# Reshaping a nanobody against a Varroa lipid-recognition protein

The binder covered a patch of β-strands and neighbouring loops on the MD-2-related lipid-recognition domain-containing protein from Varroa. This surface mixed small and hydrophobic side chains with charged ones and stretches of accessible backbone.

Target sequence: MAAITTAQNEVRTTPCANPGKGKLRMLTATPCHSDPCEIKKGGVTTFDFVFVPDMTSTTFRVDAYVSIMGFTIRIPGIEPDLCKAAVRCPINKDEPVIGGFNMSVPKVPIRRTVVEVKITGDHGMMSCFTHSILLA

Starting nanobody: EVQLVESGGGLVQAGGSLRLSCAASGFTSDPFTTYWYRQAPGKEREWVAAIWKYGVDYYADSVKGRFTISRDNSKNTVYLQMNSLKPEDTAVYYCNVDERPRYRKRNDYWGQGTQVTVSS

The predicted pose of the binder on its target:
Amino acid sequence: MAAITTAQNEVRTTPCANPGKGKLRMLTATPCHSDPCEIKKGGVTTFDFVFVPDMTSTTFRVDAYVSIMGFTIRIPGIEPDLCKAAVRCPINKDEPVIGGFNMSVPKVPIRRTVVEVKITGDHGMMSCFTHSILLA
Amino acid sequence: EVQLVESGGGLVQAGGSLRLSCAASGFTSDPFTTYWYRQAPGKEREWVAAIWKYGVDYYADSVKGRFTISRDNSKNTVYLQMNSLKPEDTAVYYCNVDERPRYRKRNDYWGQGTQVTVSS
Repeated sequence: MAAITTAQNEVRTTPCANPGKGKLRMLTATPCHSDPCEIKKGGVTTFDFVFVPDMTSTTFRVDAYVSIMGFTIRIPGIEPDLCKAAVRCPINKDEPVIGGFNMSVPKVPIRRTVVEVKITGDHGMMSCFTHSILLA
Repeated sequence: EVQLVESGGGLVQAGGSLRLSCAASGFTSDPFTTYWYRQAPGKEREWVAAIWKYGVDYYADSVKGRFTISRDNSKNTVYLQMNSLKPEDTAVYYCNVDERPRYRKRNDYWGQGTQVTVSS
């Protein structure tokens, strides 16, 4: 409760079974007015995050995955190398990384899904978390 | 041309207070995040505080509870209120604005710095 003054945009996250040692402090989506957030198909949703790395890294990559019919599919349409623009690199141990990315959601026949997000640096995965979305 | 000007530094006794200002001009889009960093002689520049584009603020552990970052959008100015100052807070303080239009490019702006000296 004490972490956010604009809580209506916050996305609820759950750590993966192997969550990594980095710490996700916040994830927001614009727009987001429900839990799970309702994401408009065919539109662009902006995600913003605060991440505290457990080690210094010259690279910072974000990949998102969904499971469809037992297959794990990487979500396309996200630039995974956030050092290009979205994050100031190198990132420093224990210093908050404030960044974001845009996600284009295609018009698919899925109304809800769980998205798994992995953050990767020079030495491998730093964080893994999931969140649910509703697709309208 | 984007310009950041820090002000409000000075000499203060331990336990005292200062308020730093970072006045910004020349932006063509809304800035995303304003940071305060500091650098003491012979040390690496270290992060102090940040105010995010939605008004949410973050602090380094060493200053949490003593420093408060705030923004006045009508003046395009970010403030750092520094209370209970310690000699260890002595440094040149820099503001930094990270402008990332839709996360497609990144423009990084720094001020020239303002000296804060805390005497015992």

All structures and binding effects described here came from modelling, and none should be taken as an experimental result. Residues are numbered sequentially along each chain, without an antibody numbering scheme. Each candidate was made from, and compared with, the baseline, meaning the best design up to that point.

## Y35D, R100E and R106T

In the starting binder, CDR1 residue Y35 grazed target R88 and I98. In CDR3, R100 hydrogen-bonded to the backbone of target A86 and I98, while R106 lay against target A85 and the like-charged R88.

Computed binding went down sharply, and the candidate had no reliable placement. Two new acids may have suited this partly hydrophobic patch poorly, but no single swap could be blamed.

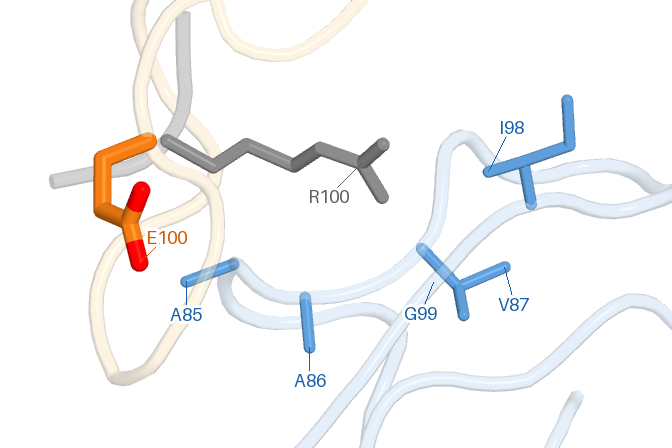
R100E overlaid on the starting pose near target A86 and I98, with the old side chain gray, the new one orange and target residues blue. These views use one predicted model apiece and draw its polar contacts as dashes; the text goes by what most predictions agree on, which may be fewer bonds.

## R100Q

This swap removed the charge from binder R100, which rested on target A86 and bonded to the backbone there and at I98.

Predicted binding was essentially unchanged, so the baseline stayed. Glutamine kept the same contacts, suggesting that hydrogen bonding mattered more here than positive charge.

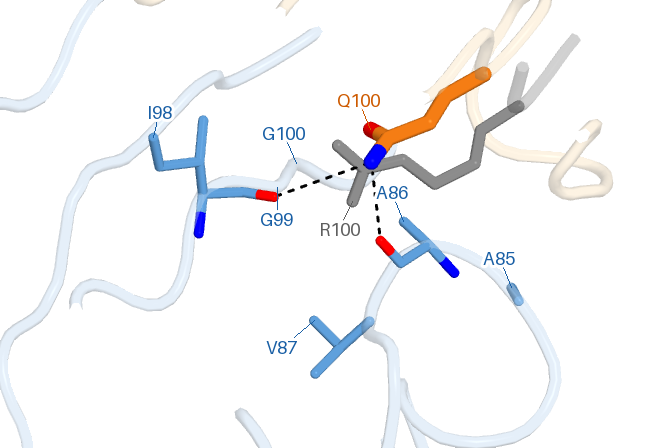
R100Q beside target A86, I98 and G99.

## T33S

Binder T33, in CDR1, sat against target I98. Serine lacks its methyl group.

The modelled interface improved, and this candidate became the baseline. S33 still met target I98, but the pose shifted. Binder F32 gained packing against target D48 and I98, and Y35 bonded to the backbone of target P96. Salt bridges from binder K53 to target D48 and from binder D98 to target R88 were lost, as was the backbone bond from binder R102 to target N102. The smaller side chain probably let CDR1 settle more snugly.

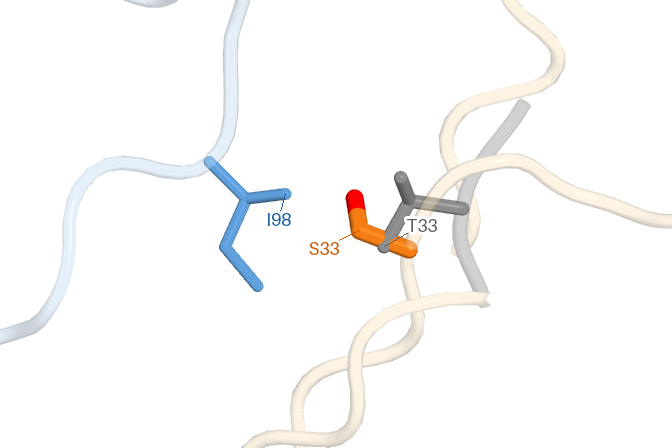
T33S next to target I98.

## W52Y, Y58R and N96G

In CDR2, binder W52 covered target M26, D48, V50 and I98, and Y58 lay on target V50 and P96. Binder N96, at the base of CDR3, hydrogen-bonded to target R88.

Together the swaps were predicted to weaken binding severely, leaving no dependable pose. Shrinking one aromatic, replacing another with a charge and deleting a polar side chain plausibly removed too much support at once.

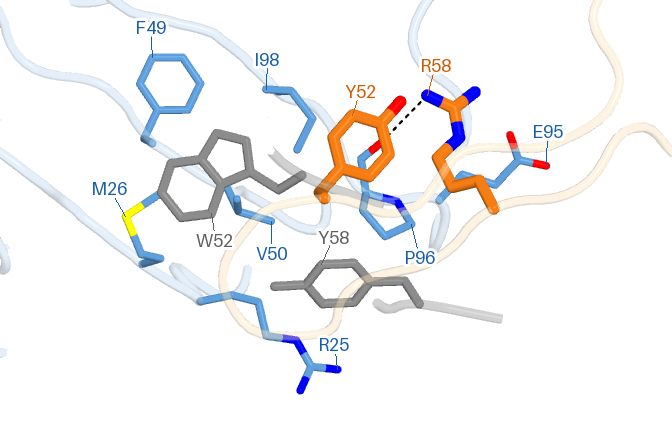
W52Y and Y58R near target M26, V50, P96 and I98.

## Y54W, R100N and R106L

Binder Y54, in CDR2, only brushed target T28 and D48. R100 rested on target A86, while R106 bonded to that residue's backbone and lay along target V87 and R88.

Predicted binding was greatly reduced, and the baseline was kept. With no trustworthy pose to inspect, the cause remained open.

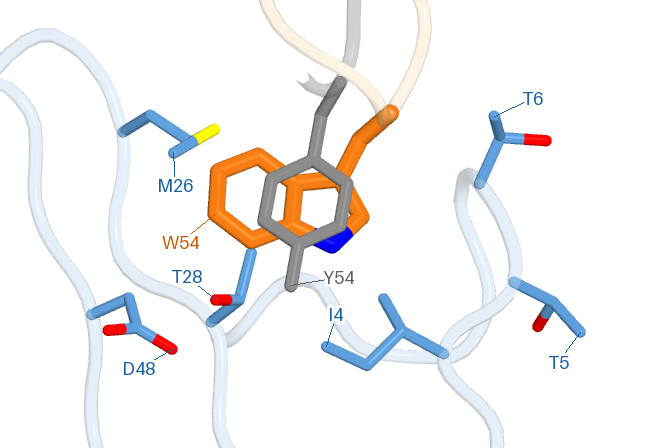
Y54W near target T6, T28 and D48.

## D98I, Y103D and R106F

All three swaps fell in CDR3. Binder D98 hardly reached target A86, and Y103 had no consistent contact in this baseline. R106 bonded to the backbone of target A86 and packed against V87 and R88, placing two positive charges close together.

This combination was predicted to boost binding and was carried forward. Binder F106 packed on target V87 and R88 and made a backbone-to-backbone hydrogen bond with A85. Binder I98 and D103 only skimmed target R88 and N102, respectively. Replacing charge repulsion with aromatic packing was a plausible reason, although no swap was tested alone.

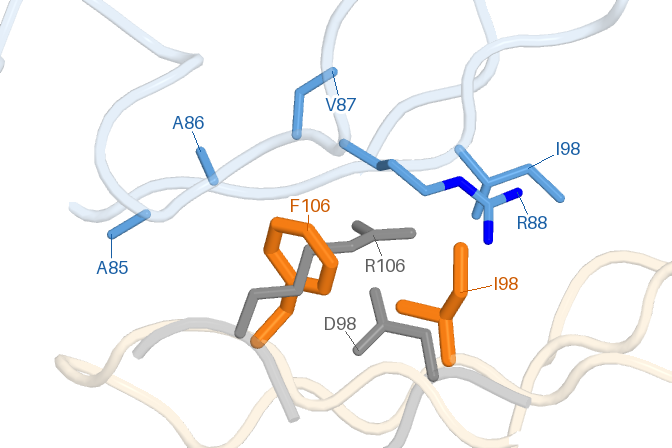
R106F and D98I around target A85, V87 and R88.

## S33F, I98P and R102T

Binder S33 sat on target I98. In CDR3, the binder's own I98 made glancing contact with target R88, as R102 did with target N102.

The modelled interface deteriorated badly, and the swaps were dropped. In a shifted pose, F33 met target V50 and I98, T102 met target T46, and binder P98 grazed target I98. Binder P101 reached target G99, but W52 lost its hold on target I98. The bulky ring may have displaced W52, or proline may have distorted CDR3.

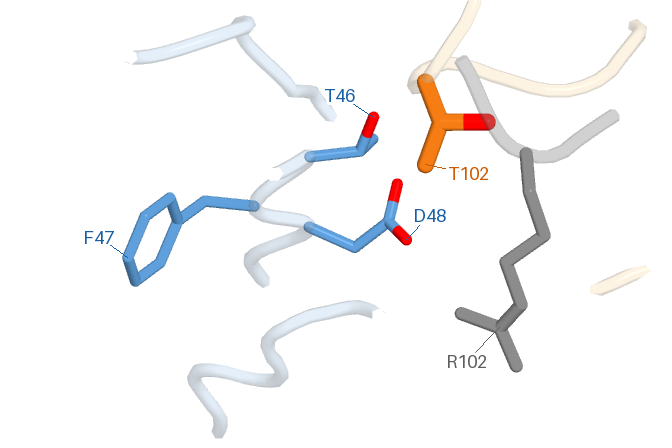
R102T near target T46, F47 and D48, with the old binder overlaid on the new pose.

## Y54G, R100H and R104S

Binder Y54 touched target T6 and hydrogen-bonded to D48. R100 bonded to the backbone of target A86 and lay over G99 and G100, while R104, also in CDR3, brushed target A85.

Computed binding held about level, and the baseline stood. G54 and H100 made no lasting contacts, S104 still brushed target A85, and binder F106 lost its backbone bond to that residue. These interactions were apparently dispensable here, unless the swaps offset one another.

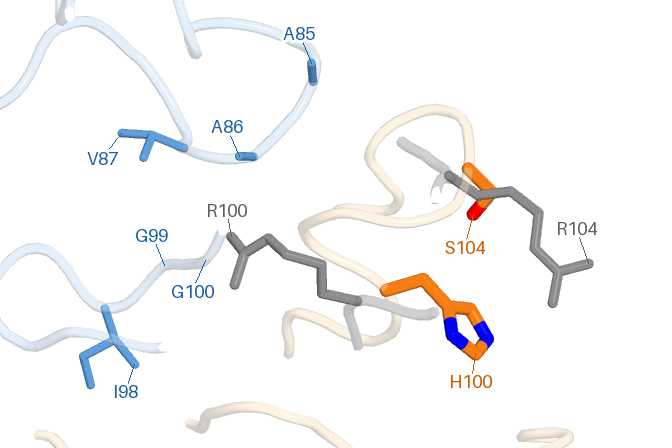
R100H and R104S near target A85, A86, G99 and G100.

## S33N and V56L

Both swaps enlarged a binder side chain: S33 against target I98, and CDR2 residue V56 at the fringe of target M26.

The pair was predicted to diminish binding and was set aside. N33 kept contact with target I98, and L56 packed against target M26. The contacts did not explain the loss, though a larger polar group may have fitted poorly beside the isoleucine.

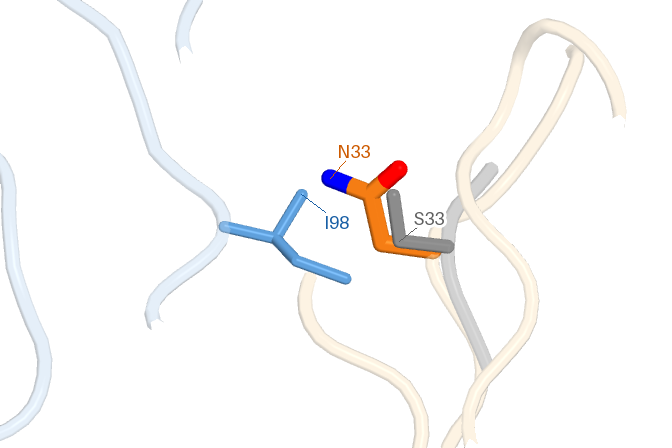
S33N beside target I98.

## Y58K

The ring of binder Y58 lay across target R25, V50 and P96.

With this swap alone, computed binding went down steeply and no credible pose remained, so tyrosine stayed. Lysine offers no flat face for valine and proline, and it would bring a positive charge near target R25. Either could also have contributed to the earlier result with Y58R.

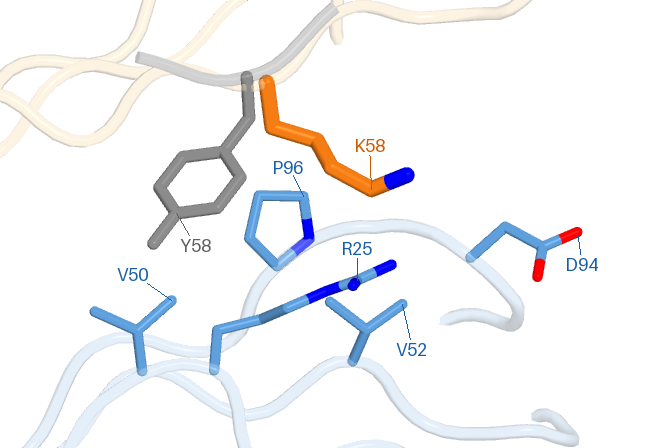
Y58K among target R25, V50 and P96.

## N96Y

Binder N96 used its compact amide to hydrogen-bond with target R88.

Predicted binding was reduced, and asparagine was retained. Y96 preserved the bond and added packing against target R88, so the contacts alone gave no explanation. The ring may have crowded an arginine already surrounded by binder residues.

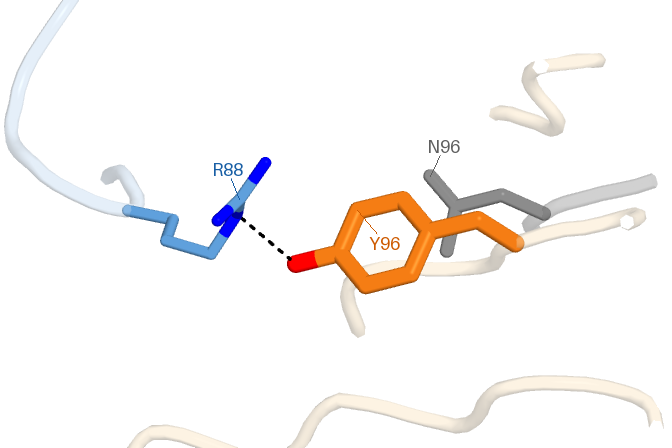
N96Y facing target R88.

## Y54G and R102Y

Binder Y54 contacted target T6 and hydrogen-bonded to D48, whereas R102 scarcely reached target N102.

These swaps were predicted to strengthen binding, and both entered the baseline. Y102 spread across target T46, D48, G100, F101 and N102 and hydrogen-bonded to D48. G54 had no stable contact. Binder R100 gained a bond to the backbone of target A85, while W52 lost contact with target V50. The new tyrosine probably helped by covering the strands and taking over the bond to target D48, though its effect was not separated from Y54G.

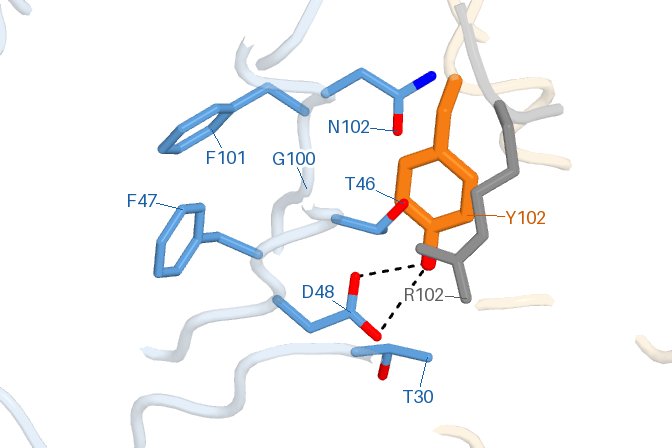
R102Y against target T46, D48, G100, F101 and N102.

## P31S and K105G

Binder P31, in CDR1, had no persistent target contact. K105, in CDR3, leaned on target A85.

Computed binding went down by a wide margin, and neither swap was kept. S31 also stayed clear of the target, and G105 only grazed target A85. Binder F32 lost its packing on target D48, I98 and G99, although binder I98 and R100 picked up contacts. Proline may have held its neighbour F32 in place, and glycine may have loosened CDR3.

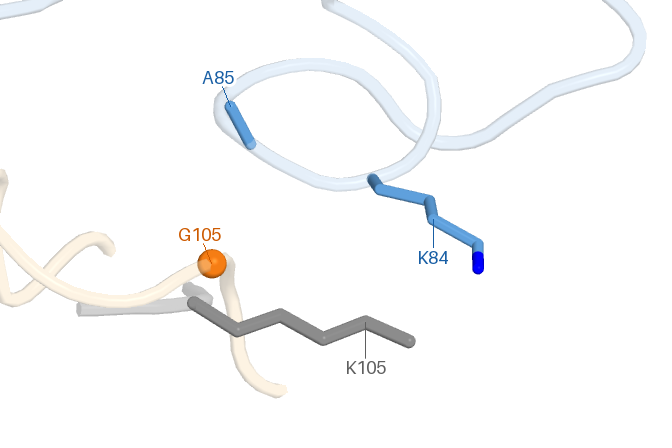
K105G near target K84 and A85.

## F106Y

Binder F106 lay along target A85, A86, V87 and R88, with a backbone bond to A85. The swap added a hydroxyl to its ring.

The modelled interface deteriorated, leaving the baseline in place. Y106 kept the backbone bond but packed only on target V87 and R88. Binder R100 lost its bonds to target A85 and A86, and K105 lost its packing, while V56 gained contact with target I4. Accommodating the hydroxyl may have nudged CDR3 away from the target loop.

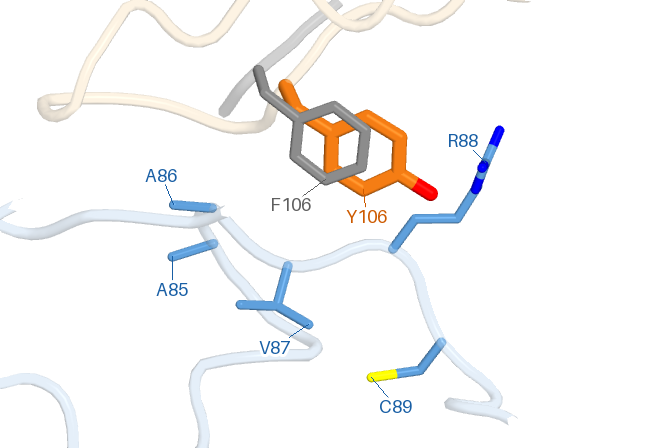
F106Y alongside target A85, A86, V87 and R88.

## F106W

Here a larger ring system replaced binder F106 on the same target loop, A85 to R88.

Predicted binding was roughly unchanged, and phenylalanine remained. W106 kept the backbone bond to target A85, packed on A85, V87 and R88, and hydrogen-bonded to the V87 backbone. Binder R100 lost its packing on target G100. Size alone therefore seemed an unlikely reason for the tyrosine result.

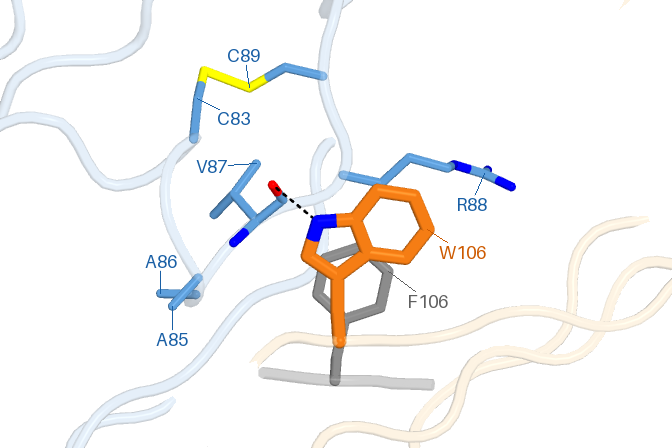
F106W alongside target A85, V87 and R88.

## W52T, R100Q and K105G

Binder W52 covered target M26, D48 and I98. R100 bonded to the backbone of target A85, A86 and G100, and K105 rested on target A85.

The candidate was predicted to weaken binding and was not adopted. T52 reached only target I98, Q100 had no regular partner, and G105 just brushed target A85. Binder Y102 also lost contact with target N102. Thinner coverage was the likely cause, and R100Q, though neutral earlier, may have contributed in this setting.

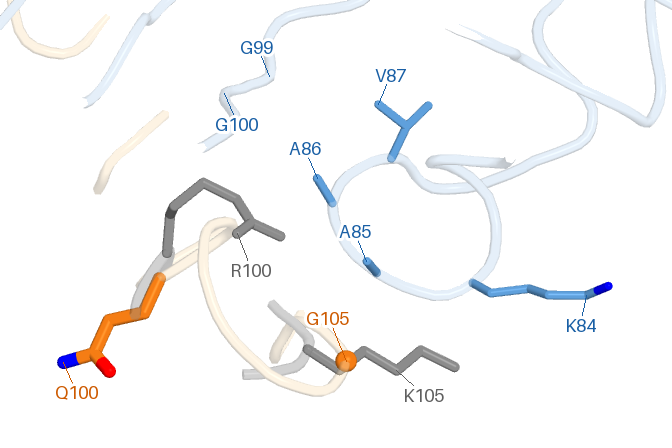
R100Q and K105G near target A85, A86 and G100.

## S33R and D103W

Binder S33 nestled against target I98, while D103, in CDR3, made no sustained contact.

Predicted binding was drastically reduced, with no convincing pose, and the baseline was retained. A long, charged arginine probably suited the space beside target I98 poorly, although the tryptophan could also have been responsible.

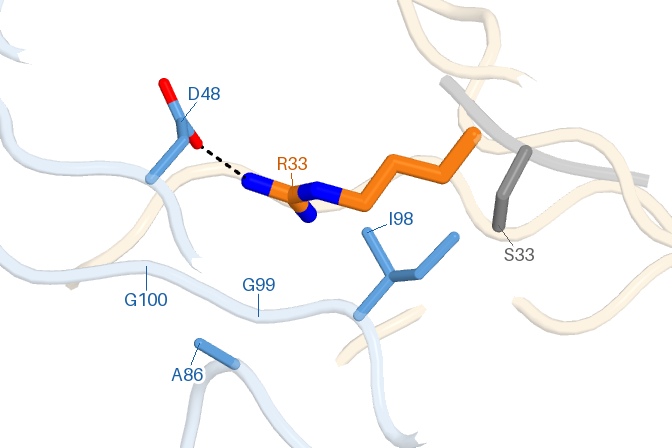
S33R near target D48, A86 and I98.

## What the predictions favor

The best design carried T33S, Y54G, D98I, R102Y, Y103D and R106F. Its predicted binding was greatly improved over the start, and its interface was modelled with confidence.

Final nanobody: EVQLVESGGGLVQAGGSLRLSCAASGFTSDPFSTYWYRQAPGKEREWVAAIWKGGVDYYADSVKGRFTISRDNSKNTVYLQMNSLKPEDTAVYYCNVIERPYDRKFNDYWGQGTQVTVSS

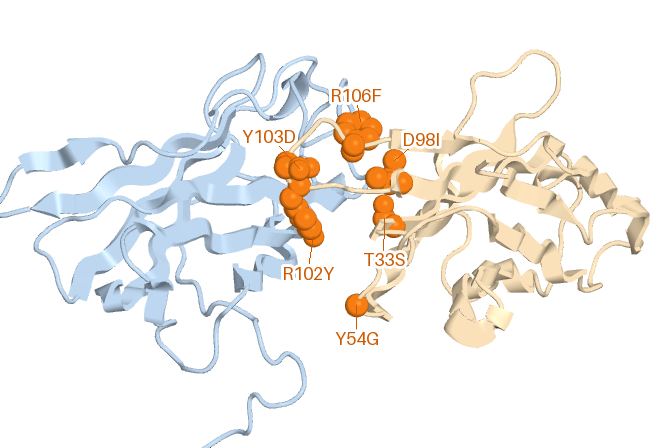
The final complex, with the target pale blue, the binder pale orange and side chains that differ from the start as orange spheres.

On the target's strands, the predictions favored aromatic cover around a small residue. Binder F32, Y35 and W52 gathered around target I98, with serine preferred to threonine at binder position 33. Y58 covered target R25, V50 and P96, and framework W47 lay on target E95 and P96. Target D48 took a hydrogen bond from the broadly packed binder Y102 and a salt bridge from K53, present again in the final model.

Along the target loop from A85 to R88, the predictions favored phenylalanine or tryptophan at binder position 106. Target R88 was met by polar partners: hydrogen bonds from binder Y37 and N96 and a salt bridge from D108. Binder R100 bonded to the nearby backbone, but this position tolerated glutamine or histidine in some settings.

The clearest swaps to avoid, each tested alone, were Y58K, N96Y and F106Y. Larger residues at binder position 33, smaller ones at 52 and the loss of P31 or K105 also accompanied reduced predicted binding, though only in combination with other swaps.